# Fitting a nanobody to a Microbotryum ABM domain-containing protein

How can a binder cover a nonpolar patch without stranding the charges beside it? This largely helical site on an ABM domain-containing protein from Microbotryum mixes leucine, alanine and proline with lysine and aspartate. The structures and binding effects described here, however plausible, are computed rather than measured.

Target: MAMPHPSYNEPFIQLALLTVKEGQGDLAQPLLSKVRQCAESDQEPRCLTFRTSRGSKEDGKGDEFTVYEEYASREALTVHRGLDAFLALANSGLIIKKELILGNEFK

Starting nanobody: QVQLVESGGGLVQPGGSLRLSCAASRSISSIYMMGWYRQAPGKERESVASHFSDGYIEYADSVKGRFTISRDNAKNTVYLQMNSLKPEDTAVYYCTTLLPGGRGYSWGQGTQVTVSS

Co-folded model of the target and the binder:
């Protein structure tokens, strides 16, 4: 996945829409929770926001997850993607579709 | 490959307690995540508790405050202490592990927990 316009000092937002194998959302959720715990820790001081949500099971969306991420710079995202928590989820084989939307916060 | 053996299941009345054990065939200090999952008849498997190698623990909302996951590295064993059991906790409980780098799950054979008056 490419980063279209990195600024070393410019914060940016990544919205990740993750689809997990049908019926496997409960296997994915603890792994994603761990990714969040690391992103909120001093392992990632340049990750400014990391929020996770899971689709409603009543709507048939219990295997869909959304992650709102804010990084101080492109390098912060590179650090994030190199950590054990990220790799454990990424290599688990659970994610079948991923859409990433990059943007900037506005007030 | 990690072999996992669960024990400690059984029949118990509502409000009772059980302690499940999961013995691993290799050192659990080298395992990234050990967890407990359960499956009731006709339902999908659900997460109960997960214990990560750095001490981080995640519980399902339905068991939080009633169940406690713990590890004994010297015995290569993970425990699930289940208190205040309810009929809704009736299920086969499975132990699972995930090695570092996300190299797939290992699963035990399961142990039956039945909560009935």
């Amino acid at each position: 996945m490419a980063m279209p316009h990195p600024s070393y000092n410019e914060p940016f937002i990544q919205l990740a829409l993750l689809t997990v194998k049908e019926g496997q959302g409960d296997l994915a959720q603890p792994l994603l929770s761990k990714v969040r715990q690391c992103a909120e820790s001093d392992q990632e001081p340049r990750c400014l926001t990391f929020r996770t949500s899971r689709g409603s099971k009543e709507d048939g969306k219990g295997d869909e997850f959304t992650v709102y991420e804010e990084y101080a710079s492109r390098e912060a995202l590179t650090v994030h993607r190199g950590l054990d928590a990220f790799l454990a989820l990424a290599n688990s084989g659970l994610i079948i579709k991923k859409e990433l939307i990059l943007g900037n916060e506005f007030k | 490959q990690v072999q996992l053996v669960e024990s400690g299941g059984g029949l118990v009345q509502p409000g009772g307690s059980l302690r499940l054990s999961c013995a691993a065939s290799r050192s659990i200090s080298s395992i990234y995540m050990m967890g407990w999952y359960r499956q009731a008849p006709g339902k999908e498997r659900e997460s109960v508790a997960s214990h990560f190698s750095d001490g981080y623990i995640e519980y399902a909302d339905s068991v939080k405050g009633r169940f406690t996951i713990s590890r004994d590295n010297a015995k290569n064993t993970v425990y699930l202490q289940m208190n205040s059991l309810k009929p809704e906790d009736t299920a086969v409980y499975y132990c699972t592990t995930l090695l570092p780098g996300g190299r797939g799950y290992s699963w035990g054979q399961g142990t039956q927990v039945t909560v009935s008056s």

Numbering is sequential along each chain, not by an antibody scheme. Mutations are always in the nanobody, and the residues it contacts are the target's. Each design is compared with the parent sequence, the best so far, which stays in place unless a replacement is noted.

## Design 1: S50E

Problem: S50, in CDR2, only grazes target P30. What does glutamate do here?

Solution: It is predicted to impair binding severely. No reliable pose emerges; a charge may be costly beside this nonpolar patch.

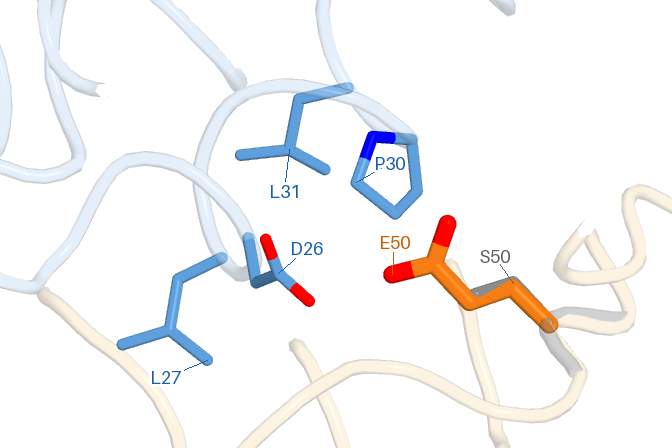
S50E overlaid on the parent pose near target D26, L27, P30 and L31, with the old side chain gray, the new orange and target residues blue. Here and below, any dashes link polar atoms that lie close in one sampled model; the discussion ignores those that don't recur across predictions.

## Design 2: F52V

Problem: F52, in CDR2, rests against target P30, L31 and K34. Can valine do the job?

Solution: The calculation strongly disfavors it. The binding mode becomes uncertain, plausibly because valine cannot span the surface that the ring covers.

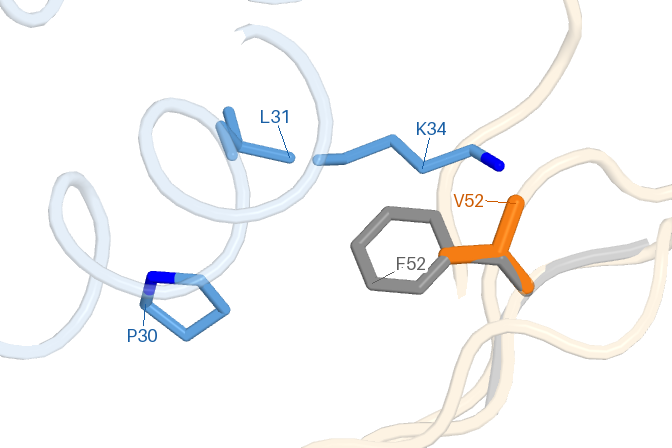
F52V overlaid on the parent pose, with target P30, L31 and K34.

## Design 3: Y32A

Problem: Y32, in CDR1, lies against target A88. What happens with alanine?

Solution: The modelled interface deteriorates sharply, leaving no dependable pose. Removing the ring probably opens a gap.

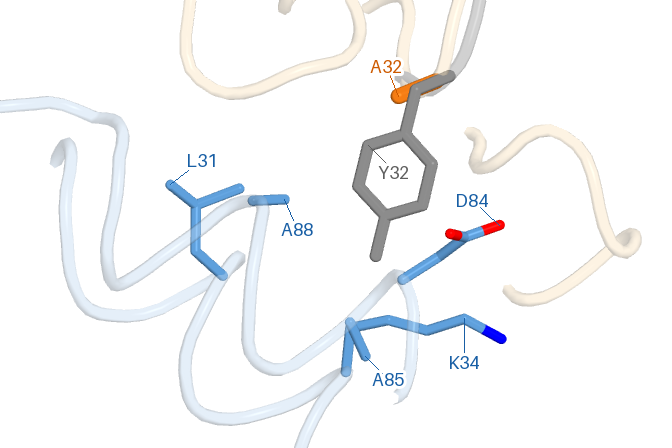
Y32A overlaid on the parent pose, with target L31, K34, D84, A85 and A88.

## Design 4: Y56S

Problem: Y56, in CDR2, covers target K34 and Q37. Is serine's hydroxyl enough?

Solution: Y56S is predicted to impair binding greatly. The complex cannot be placed reliably, suggesting that a hydroxyl does not replace the ring.

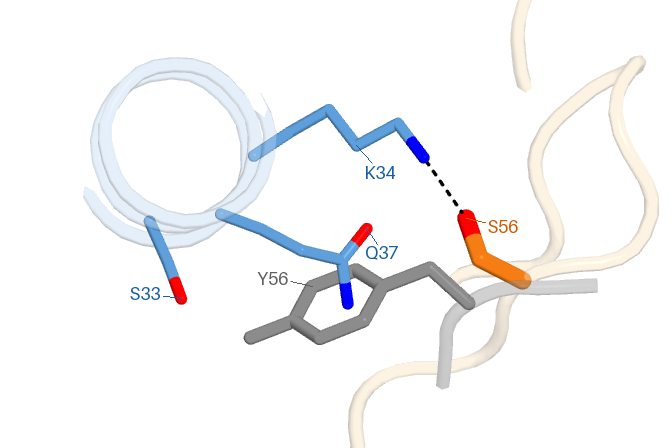
Y56S with target S33, K34 and Q37.

## Design 5: Y56E

Problem: Y56 leans on Q37 and the positively charged K34 of the target. Does glutamate suit them?

Solution: It is heavily disfavored by the calculation. No trustworthy pose results, so any attraction to lysine apparently fails to repay the lost packing.

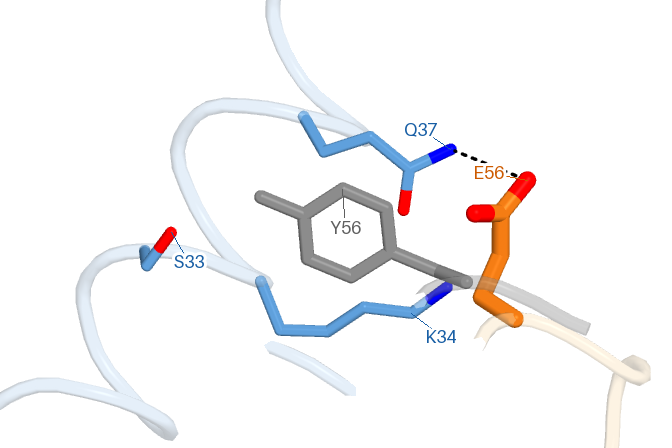
Y56E with target S33, K34 and Q37.

## Design 6: D54Y

Problem: D54, in CDR2, forms a salt bridge with target K34. How does tyrosine compare?

Solution: Predicted binding is greatly impaired, and the pose is unresolved. Losing the charge pair, adding bulk, or both could be responsible.

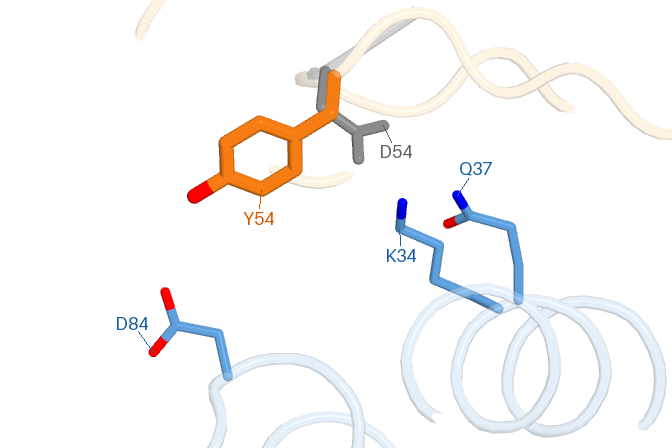
D54Y overlaid on the parent pose, with target K34, Q37 and D84.

## Design 7: Y56G

Problem: What if Y56, which meets target K34 and Q37, becomes glycine?

Solution: The modelled interface deteriorates badly, with no convincing pose. Glycine offers no side chain for packing and may also loosen the loop.

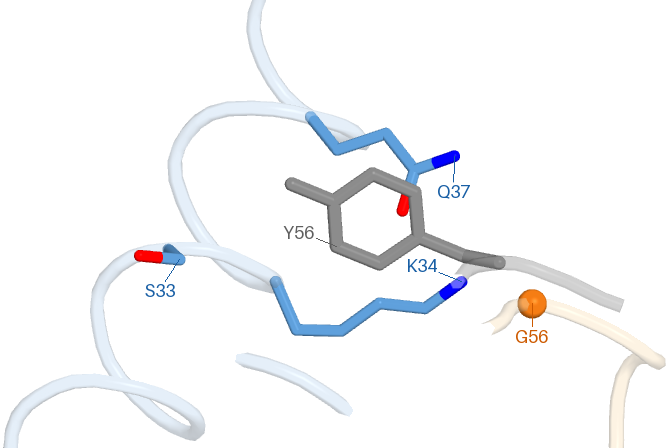
Y56G with target S33, K34 and Q37.

## Design 8: Y32K/E58A

Problem: Y32 contacts target A88, while E58, in CDR2, brushes target S33. How do lysine and alanine fare?

Solution: The calculation strongly disfavors the pair and settles on no pose. Lysine may sit poorly near target K34, but the two effects cannot be separated.

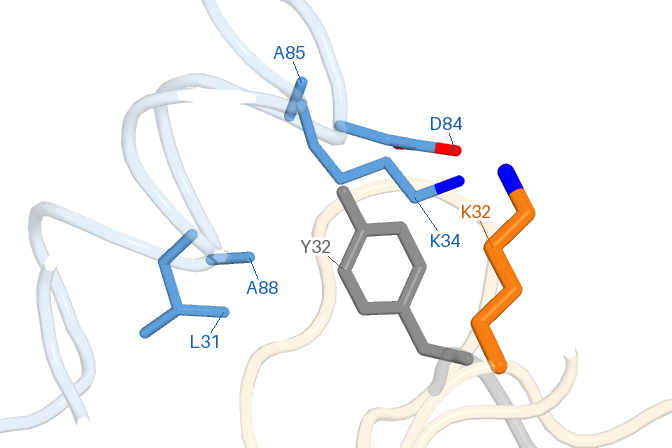
Y32K with target L31, K34, D84, A85 and A88.

## Design 9: Y105W

Problem: Y105, in CDR3, rests on target L27 and hydrogen-bonds to its backbone. What does tryptophan change?

Solution: Y105W is predicted to improve binding and joins the parent sequence. W105 covers L27, L31 and L94, and now hydrogen-bonds to the backbone of S92 instead. The larger ring likely buries more leucine surface while still supplying a donor.

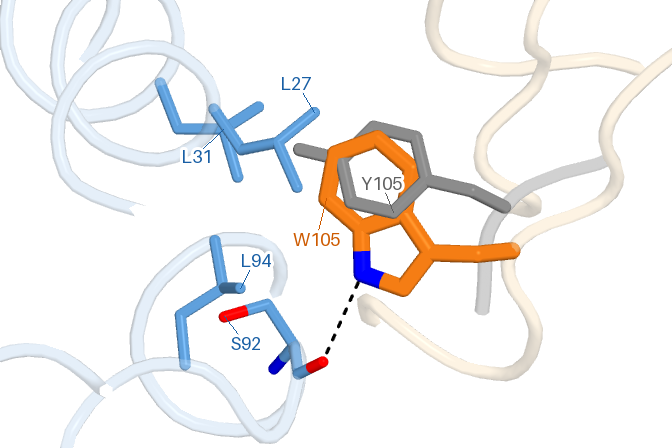
Y105W with target L27, L31, S92 and L94.

## Design 10: F52L/L98V

Problem: F52 contacts target P30, L31 and K34, and L98, in CDR3, contacts L31. Do leucine and valine fit?

Solution: Together they are predicted to impair binding severely, and no reliable pose remains. Both shrink side chains near L31, perhaps leaving it poorly covered; this design cannot apportion the effect.

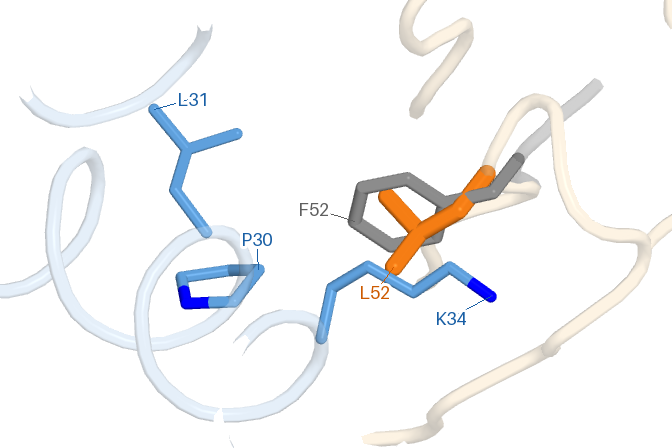
F52L overlaid on the parent pose, with target P30, L31 and K34.

## Design 11: M33Y

Problem: The nanobody's M33, in CDR1, scarcely reaches target L31. What does tyrosine do?

Solution: The modelled interface improves, and M33Y is carried forward. Y33 packs against L31, probably filling space that methionine leaves open. Elsewhere, nanobody Y37 gains a hydrogen bond to the D26 backbone and L98 settles against A88 and S92, although G101 loses its backbone hydrogen bond to N91.

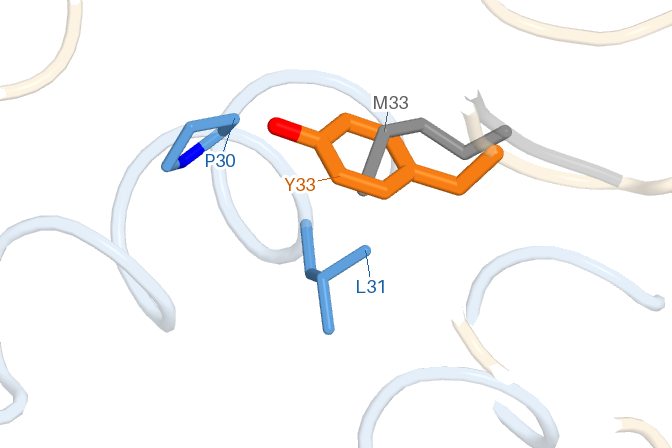
M33Y with target P30 and L31.

## Design 12: Y56F

Problem: Y56 packs against target K34 and Q37. Does its hydroxyl matter?

Solution: Predicted binding is essentially unchanged, and the parent sequence keeps tyrosine. F56 makes the same contacts, suggesting that the ring does the work.

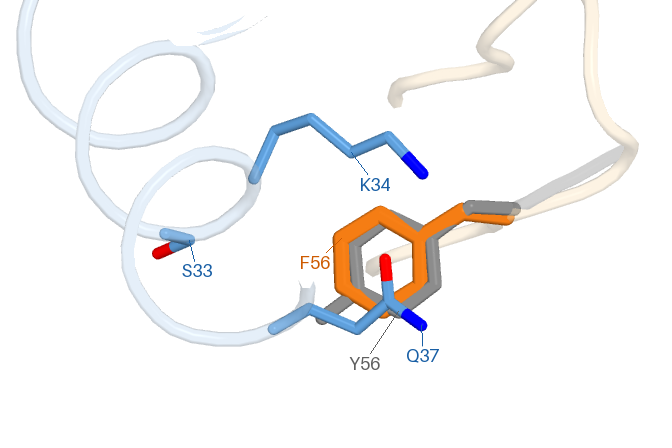
Y56F with target S33, K34 and Q37.

## Design 13: Y32F/E58I

Problem: Y32 contacts target A88, and in the current parent sequence E58 hydrogen-bonds to target S33. What follows if both become nonpolar?

Solution: The calculation favors the pair, and both enter the parent sequence. F32 nestles among K34, D84, A85 and A88, while I58 trades the hydrogen bond for contact with P30. Broader packing is a likely reason, though neither mutation can be credited alone.

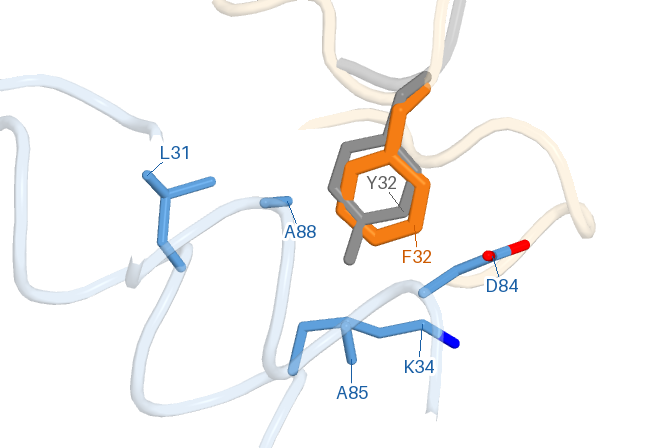
Y32F with target L31, K34, D84, A85 and A88.

## Design 14: Y56D

Problem: Y56 lies across target K34 and Q37. Can aspartate take its place?

Solution: Y56D is predicted to impair binding. D56 touches K34 and forms a salt bridge with it, but leaves Q37. Nanobody S47 also loses its backbone hydrogen bond to D26, and I58 its contact with P30. The charge pair apparently cannot offset these losses.

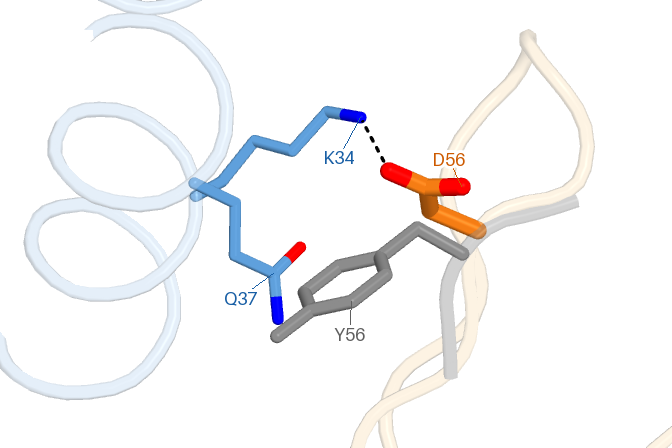
Y56D with target K34 and Q37.

## Design 15: F52L

Problem: F52 still spans target P30, L31 and K34. How does leucine fare as a single mutation?

Solution: The modelled interface deteriorates greatly. Yet L52 touches the same residues, and although F32 loses D84, nanobody F32, S47 and S50 gain contacts with L31, D26 and P30, respectively. The contacts do not explain the drop; a flat ring may simply fit better.

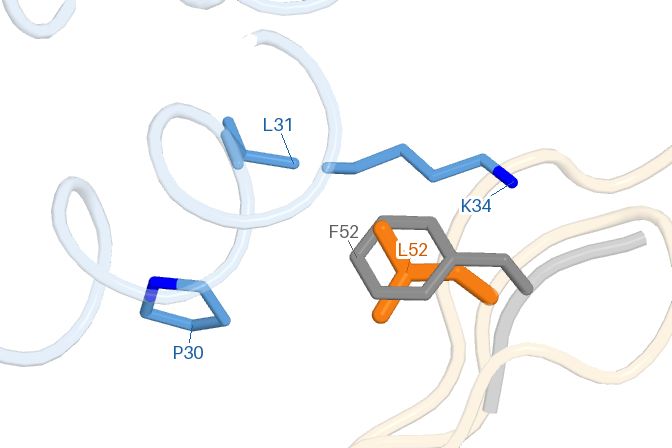
F52L with target P30, L31 and K34.

## Design 16: Y56Q

Problem: Y56 rests on target K34 and Q37. What does glutamine's neutral amide offer?

Solution: It is strongly disfavored by the calculation. Q56 keeps both contacts and hydrogen-bonds to Q37, while I58 leaves P30. These changes hardly explain so large an effect, though a flexible side chain may pack less firmly than a ring.

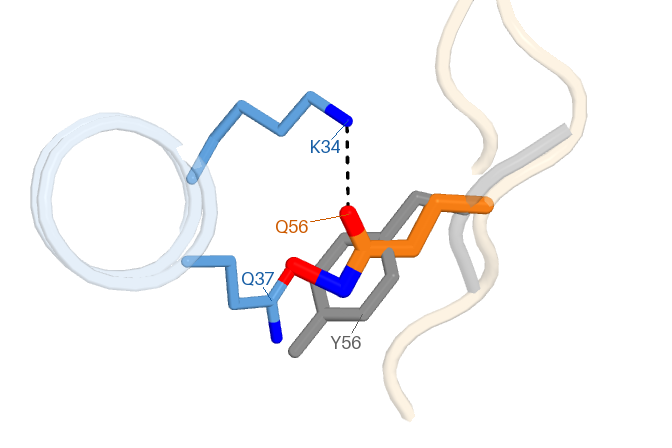
Y56Q with target K34 and Q37.

## Design 17: Y56V

Problem: Y56 presents a ring to target K34 and Q37. Will nonpolar valine serve?

Solution: Binding is predicted to be impaired. V56 reaches only K34, and I58 again loses P30. Nonpolar character seems insufficient without the ring's breadth.

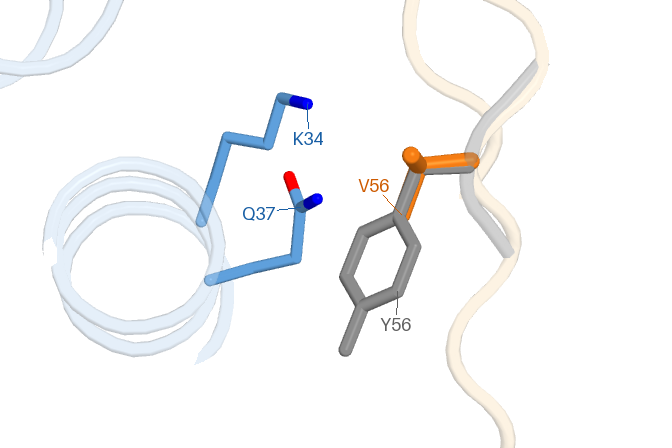
Y56V with target K34 and Q37.

## Design 18: Y33I

Problem: The nanobody's Y33 now packs against target P30 and L31. What happens with isoleucine?

Solution: The calculation heavily disfavors Y33I. I33 merely skims both residues; nanobody L98 shifts from A88 and S92 to L31, and F32 loses D84. Like methionine, isoleucine probably leaves this space underfilled.

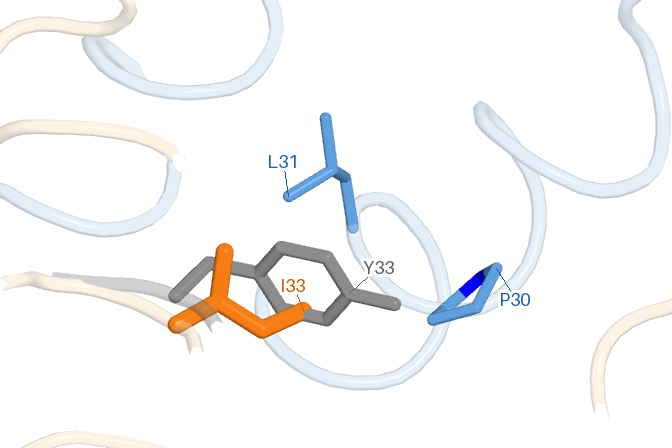
Y33I with target P30 and L31.

## The final sequence and the target's preferences

The best sequence is design 13, carrying Y32F/M33Y/E58I/Y105W. It has a confidently modelled interface and is predicted to bind far better than the starting nanobody.

Final nanobody: QVQLVESGGGLVQPGGSLRLSCAASRSISSIFYMGWYRQAPGKERESVASHFSDGYIIYADSVKGRFTISRDNAKNTVYLQMNSLKPEDTAVYYCTTLLPGGRGWSWGQGTQVTVSS

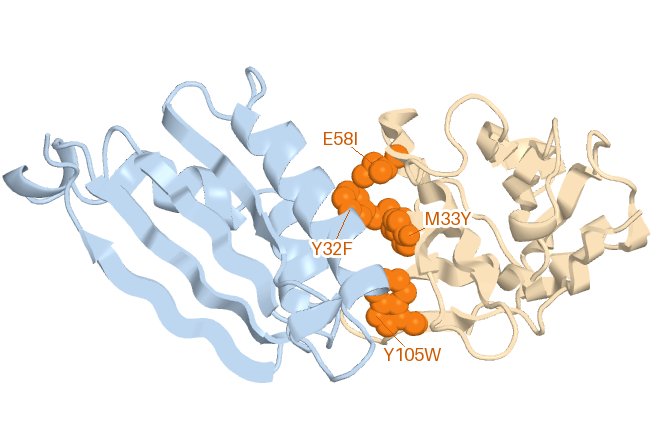
The final complex, with the target pale blue, the nanobody pale orange and side chains that differ from the start as orange spheres.

The predictions favor broad aromatic side chains over the target's nonpolar patch: nanobody W105 on L27, L31 and L94, Y33 on P30 and L31, and F52 on P30, L31 and K34. They also favor a ring at position 56, tyrosine or phenylalanine, across K34 and Q37. F32 near A85 and A88 and I58 on P30 are favored as a pair.

Nanobody D54 supplies a salt bridge to K34 and appears worth keeping. Framework Y37, S47 and W107 hold the target's D26 and L27, and L98 covers A88 and S92, although none of these is tested alone.

The predictions argue against glutamate at nanobody position 50, tyrosine at 54, and giving up the ring at 32, 33, 52 or 56. At position 56, even a new salt bridge or hydrogen bond does not compensate for losing it.